Designing a minibinder against an Oceanithermus molybdopterin-binding oxidoreductase

A phenylalanine on a loop of the target lies in the middle of this binding site, with a stretch of backbone available for hydrogen bonding beside it and a helix bearing tyrosine, tryptophan and arginine nearby. The target is an oxidoreductase molybdopterin-binding protein from Oceanithermus, possibly one domain of it, and the binder has 63 residues. All structures and effects here come from computation, and none has been measured in an experiment.

Target sequence: MRDDLPPGQTPTRNFPLFTVDPAPPLEAAALRLRVLGAVEHRLELGWEELAALGEEALEHDFHCVTGWSRTATRWQGVPLARVLTQAVPKPGATHALAWSRGGYSASLPLEDLTAPGVLLAWSLDGAPIPHEHGGPLRLVVPHLYGWKSVKWLAKIQLFEREVEGYWEMRGYHRRGDPWREERFG

Starting binder: MSLAERFHRIVRKYYDEETRRIAKNPELASKEIRFEVEDLVKLARERGDEEVAQEFLKSPYQF

The predicted pose of the binder on its target:
Amino acid sequence: MRDDLPPGQTPTRNFPLFTVDPAPPLEAAALRLRVLGAVEHRLELGWEELAALGEEALEHDFHCVTGWSRTATRWQGVPLARVLTQAVPKPGATHALAWSRGGYSASLPLEDLTAPGVLLAWSLDGAPIPHEHGGPLRLVVPHLYGWKSVKWLAKIQLFEREVEGYWEMRGYHRRGDPWREERFG
Amino acid sequence: MSLAERFHRIVRKYYDEETRRIAKNPELASKEIRFEVEDLVKLARERGDEEVAQEFLKSPYQF
Repeated sequence: MRDDLPPGQTPTRNFPLFTVDPAPPLEAAALRLRVLGAVEHRLELGWEELAALGEEALEHDFHCVTGWSRTATRWQGVPLARVLTQAVPKPGATHALAWSRGGYSASLPLEDLTAPGVLLAWSLDGAPIPHEHGGPLRLVVPHLYGWKSVKWLAKIQLFEREVEGYWEMRGYHRRGDPWREERFG
Repeated sequence: MSLAERFHRIVRKYYDEETRRIAKNPELASKEIRFEVEDLVKLARERGDEEVAQEFLKSPYQF
């Protein structure tokens, strides 16, 4: 049974997009994910290594900070927690930047990255993620606003202090919880 | 008002207008909604906000 939406959100079955193409396409076989910063073990993982960690299928609503929620959005990928278990965050690690291949970044608390339901996703609605929706690899953080679900994911960098990504530097909230309506900083 | 807040208000205005337009024309409901950069730039410029207009023109960004 579907719950109500967060404050200020209107449901949609669309997945609204900007028409600007911020990154060139990349084949899944060529993807690389780096995990570094405040970790004991730096990682560089390709498709084979990520797929070997297993796959989960999860369904959540996708909440955009600008007021729409795409209901019943299905993602498949590896839980980020399994990757972080390999990297071993340092005891003082508190925050992360997630980086797109195109240079976009978003910051979030490490606690949010380790939450249940957070995926390194490669499938959307039963098919490979289309390039315009962030394929071949997208960070999906379903309990936060959509700008934290970084498209074209290339790097996760951990820090022992709060840091700002692209939109946090420009005034969007440091965390972005839709249920608390955390839109602006 | 921050850049993100001004950007946000223009995107919200655009989305609300599209939602009302689709409500009046159910035949449009199956079409994927896209935020047209040219239209967003026009809205920003109508408000005299060139900084936000330039933000809509930039790459990379995610929304």

The binder's first helix lies across target T66, W167 and Y172. Its middle loop pairs with the backbone of target L17 and T19, its second and third helices approach target F18, and its tail reaches target Y104 and K151. Every substitution is in the binder, and each variant is compared with the baseline, the best design up to that point.

Would the L40A variant bind the target less well than the baseline?

Result: Yes, it is predicted to bind less well. Binder L40, in the second helix, rests against target F18. Alanine makes no lasting contact, and binder F35 also loses its packing on target L17. A lone methyl group probably cannot reach the ring. Leucine stays.

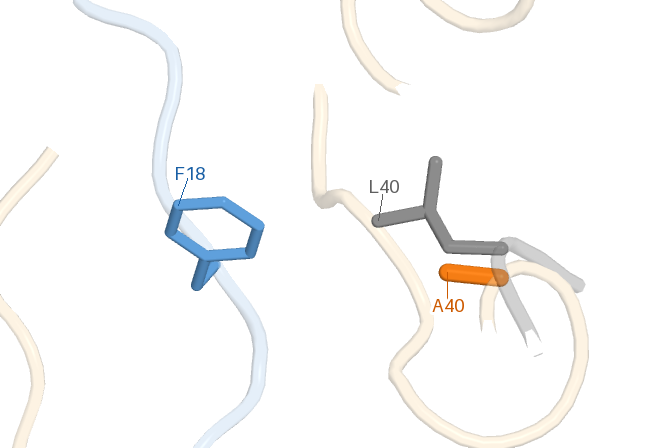
L40A beside target F18, with the old side chain in gray, the new one in orange and target residues in blue. Each close-up shows one of several predicted models, with close polar atoms joined by dashes; the text counts only contacts that most of the models share.

Would F7I make the binder better?

Result: Probably not; it looks worse. From the first helix, binder F7 touches both target F18 and W167, whereas isoleucine keeps only W167. Binder H8 also loses packing on target V65 and Y172, although A4 and E55 pick up contacts. The flat ring seems better at spanning two aromatic partners than a shorter, branched chain, and F7 is kept.

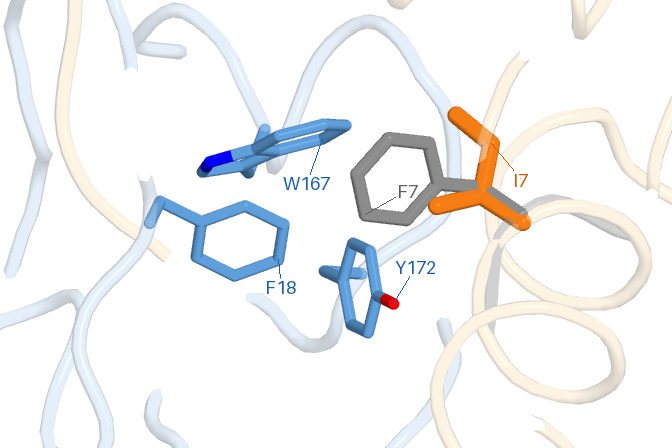
F7I with target F18, W167 and Y172.

Is it worth making A4V, F35L and P60V together?

Result: Probably not; binding is predicted to fall sharply. In the baseline, binder A4 fits against target W167, G171 and Y172, F35 in the middle loop covers target P16, L17 and F18, and P60 in the tail meets target P22 and G102. The variant cannot be placed on the target with confidence. Valine may crowd the space around position 4, but no single substitution can be blamed, and none is kept.

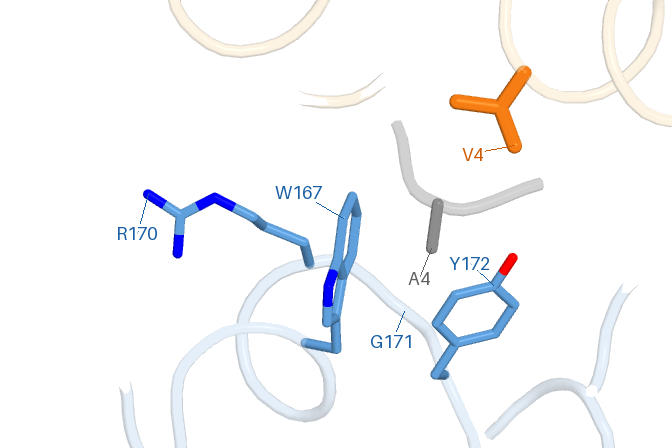
A4V laid onto the earlier design's pose, with target W167, R170, G171 and Y172.

Do L3V, E32Y and F35R together raise affinity?

Result: No, predicted affinity drops steeply. Binder L3 packs against target R170, which valine only grazes. Tyrosine at 32 loses even the faint contacts of the glutamate, and arginine at 35 holds none of the phenylalanine's. Binder F7 and F56 come off target F18, and I33 loses its backbone hydrogen bond to target L17. A charge in this nonpolar patch is a plausible cause, though it is not tested alone. The baseline stands.

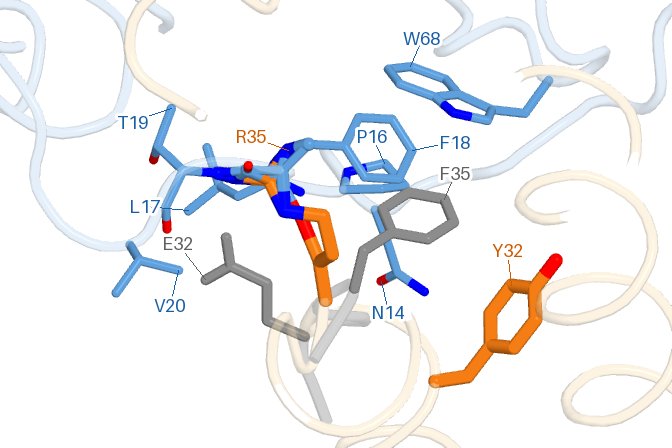
F35R and E32Y with target N14, P16, L17, F18, T19, V20 and W68.

Does the Y61G variant gain or lose affinity compared with the baseline?

Result: It gains affinity in the prediction. Binder Y61, in the tail, only brushes target F18 and V20. Glycine brushes these too, along with target P22, K151 and W152, while its neighbor P60 now packs on target Y104 and Y166. Removing a bulky, little-used ring and freeing the backbone probably lets the tail settle closer. Y61G joins the baseline.

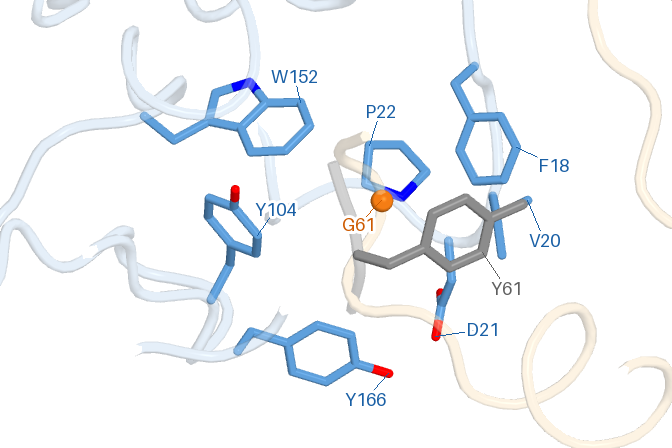
Y61G with target F18, V20, D21, P22, Y104, W152 and Y166.

Would a variant with V37S, S59R and P60K bind less well than this baseline?

Result: No, it is expected to bind better. At the start of the second helix, binder V37 packs on target V20, and serine trades that for a hydrogen bond to the backbone of target T19. Arginine at 59 keeps the serine's contact with target V20 and adds a salt bridge and a backbone hydrogen bond to target D21. Lysine at 60 retains target Y166 but lets go of Y104.

Nearby, binder Q62 gains a hydrogen bond to target S100 and packing on W152, while losing its bond to the backbone of target S149. Well-matched polar partners may explain the gain, but the credit belongs to the set. All three are carried forward.

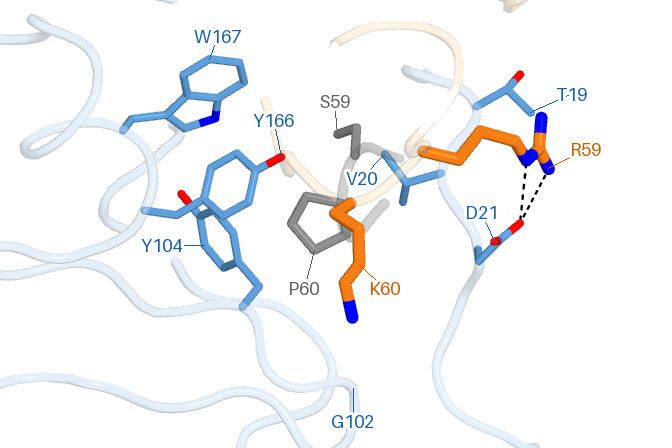
P60K and S59R with target T19, V20, D21, G102, Y104, Y166 and W167.

Would F35M improve the binder?

Result: Probably not; it looks unchanged. Methionine preserves the phenylalanine's backbone hydrogen bonds to target L17 and T19 and its packing on F18, and also touches target P16. Elsewhere, small gains and losses accompany the change. This suggests that the position needs backbone pairing and a sizable nonpolar side chain, which need not be aromatic. With no advantage to methionine, F35 stays.

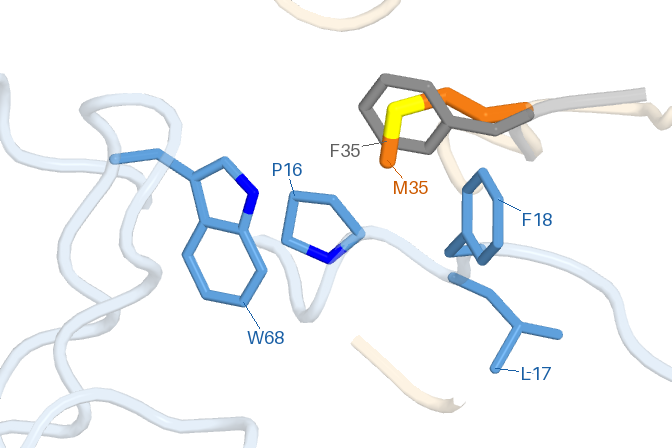
F35M with target P16, L17, F18 and W68.

What about H8D, R59M and G61Y: are they worth making together?

Result: Probably not; a large loss of binding is predicted. Aspartate at 8 keeps the histidine's hydrogen bond to target Y172 and forms a salt bridge with target R183, though it loses V65. Methionine at 59 gives up the arginine's hold on target V20 and D21 and leans on F18. The restored tyrosine at 61 finds no stable partner, and binder L40 leaves target F18. Undoing parts of the earlier gains probably outweighs the new salt bridge, although the separate effects are unknown. The set is dropped.

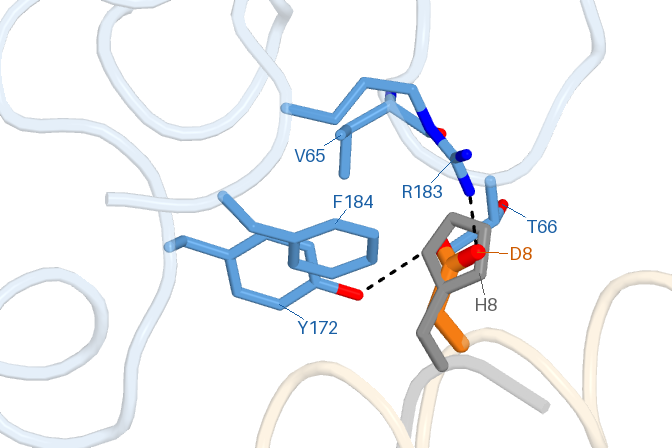
H8D with target V65, T66, Y172, R183 and F184.

Is F56Y a gain-of-affinity substitution?

Result: No, it greatly reduces computed affinity. Binder F56, in the third helix, packs on target F18, and so does the tyrosine. Binder F63 loses target F18 and C64, while R12 and R34 gain contacts. These changes do not readily explain so large a fall. The added hydroxyl may be hard to accommodate in a tight, nonpolar cluster. F56 remains.

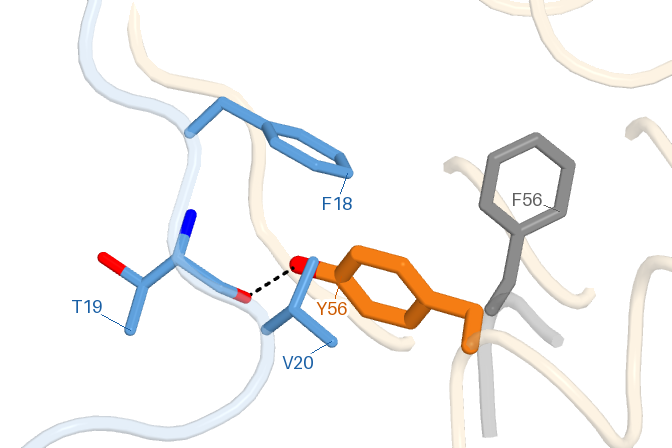
F56Y with target F18, T19 and V20.

Does L40R gain or lose affinity relative to the baseline?

Result: It loses a great deal of predicted affinity. Where binder L40 sits against target F18, arginine leaves the complex without a dependable modelled arrangement. There are no new contacts to inspect, but a long, charged side chain is likely a poor match for a place that suits leucine. The baseline is unchanged.

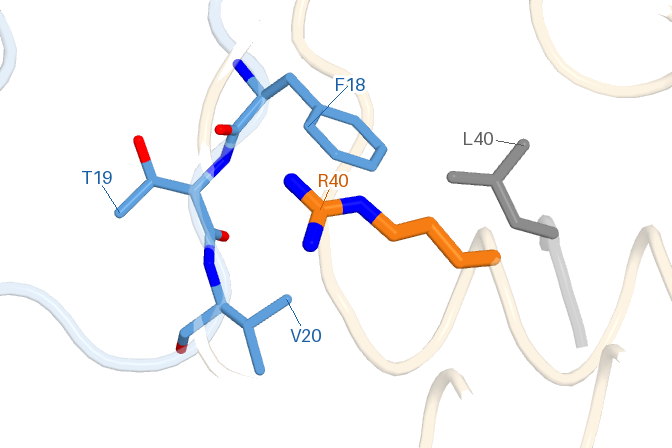
L40R with target F18, T19 and V20.

Would the variant combining A29S, S30E and E32D bind less well?

Result: Yes, much less well in the model. In the middle loop, binder A29 and S30 only skim target N14, and E32 packs on target L17. The new glutamate at 30 hydrogen bonds to target T12, R13 and N14, but serine at 29 and aspartate at 32 have no sustained contact. Binder I33 loses its backbone bond to target L17, and F7 loses target F18. The loop may be gaining at the rim at the expense of the center. None of the three is kept.

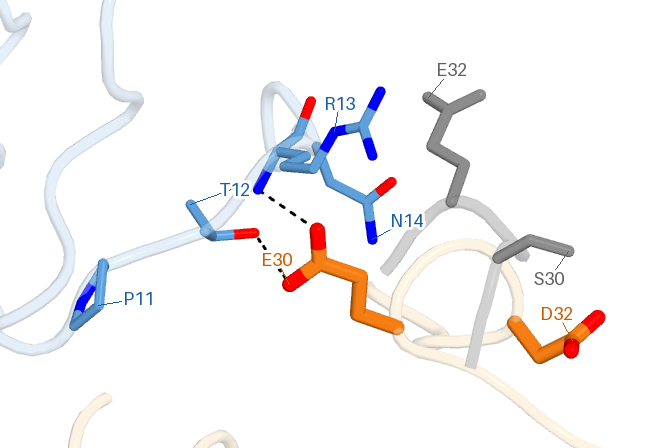
S30E and E32D, with the old binder laid onto the new pose, near target P11, T12, R13 and N14.

Would L40M make the binder better?

Result: Probably not; it looks far worse. Methionine fails to keep the leucine's contact with target F18, and the binder shifts on the target. Binder V11 also loses target F18, and F35 loses a backbone bond to target T19. Taken with alanine and arginine, this suggests that being nonpolar is not enough at position 40, and that leucine's size and branched shape matter. L40 is retained.

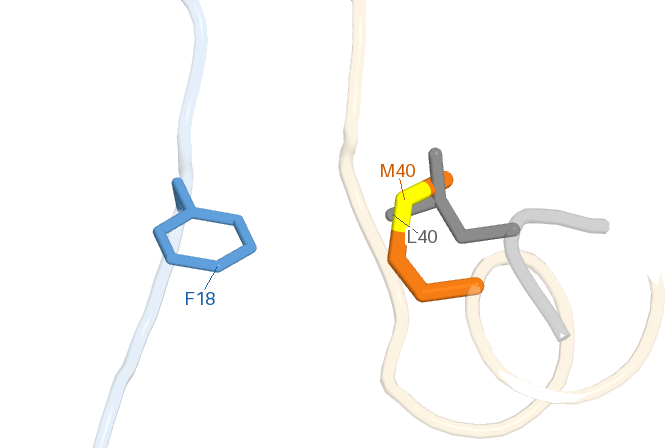
L40M beside target F18.

Are L3V, V11K and F63L worth making as a set?

Result: Probably not; binding is expected to weaken greatly. In the baseline, binder L3 lies on target R170, V11 on target F18 and T66, and the terminal F63 among target F18, C64, V65, T66, W167 and Y172. No reliable placement emerges for the variant. A charge beside target F18 and the loss of a well-surrounded ring could each be costly, but their effects cannot be separated. The baseline holds.

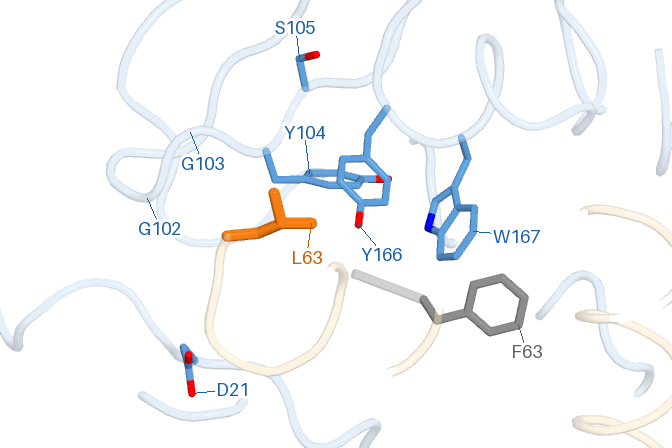
F63L laid onto the earlier design's pose, with target D21, G102, G103, Y104, S105, Y166 and W167.

Does E32W raise affinity?

Result: No, modelled affinity falls a long way. Binder E32 packs on target L17, whereas tryptophan turns to target N14 and F15. Binder F35 loses a backbone bond to target T19, and E55 its packing on target Y166. The large ring may pull the loop out of position. Tyrosine and aspartate, each tried with other changes, also fail to hold target L17. E32 stays.

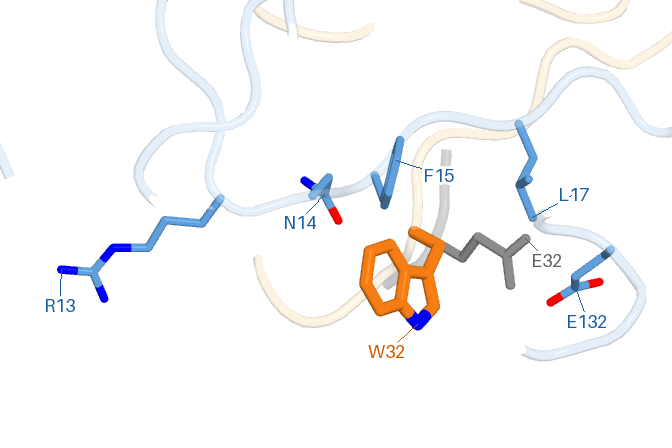
E32W with target R13, N14, F15, L17 and E132.

Does the variant with F7N, Y15L and Q62I gain or lose affinity?

Result: It loses affinity heavily, according to the prediction. Binder F7 bridges target F18 and W167, Y15 rests on target W68, and Q62 hydrogen bonds to target S100, K151 and W167 while packing on Y104 and W152. The variant has no trustworthy position on the target. It removes two aromatic rings and an amide whose hydrogen bonds isoleucine cannot supply, and any of these may contribute. The set is not adopted.

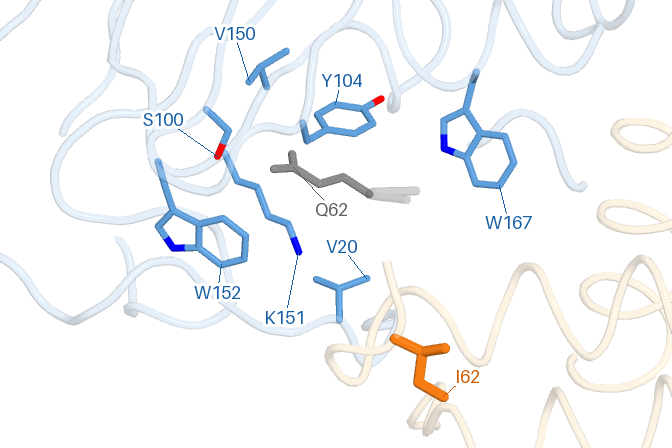
Q62I laid onto the earlier design's pose, with target V20, S100, Y104, V150, K151, W152 and W167.

The best design overall carries V37S, S59R, P60K and Y61G. It is predicted to bind far better than the starting design, and its interface is modelled with confidence.

Final binder: MSLAERFHRIVRKYYDEETRRIAKNPELASKEIRFESEDLVKLARERGDEEVAQEFLKRKGQF

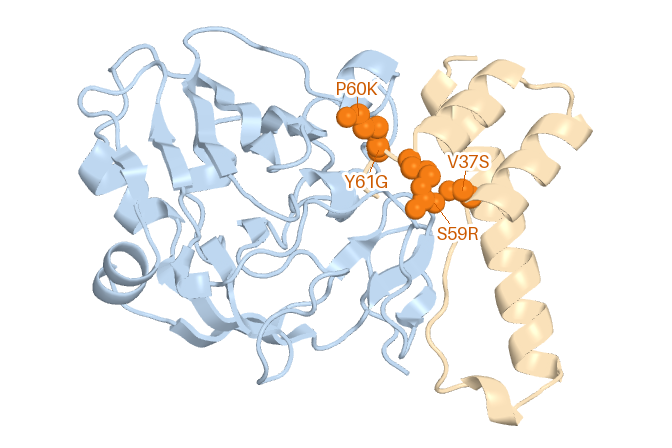
The whole final complex, with the target in pale blue, the binder in pale orange and side chains that differ from the start as orange spheres.

What, then, does this target want from a binder? The predictions favor a closely fitted nonpolar cluster around target F18, made of binder F7, V11, F35, L40, F56 and F63. Single substitutions support phenylalanine at 7 and 56 and leucine at 40, while 35 accepts phenylalanine or methionine. Beside that cluster, they favor a middle loop that stays paired with the backbone of target L17 and T19, with glutamate at 32.

In the tail, the predictions favor glycine at 61. They also favor, as a group, serine at 37 bonding to target T19, arginine at 59 pairing with target D21, and lysine at 60 against target Y166. Binder A4, H8 and Q62 are well connected in the models, though none is tested alone. The changes to avoid are charge, an extra hydroxyl or a poorer fit in the cluster around target F18, bulk at 32 or 61, and new contacts at the rim that come at the cost of the central packing and backbone pairing.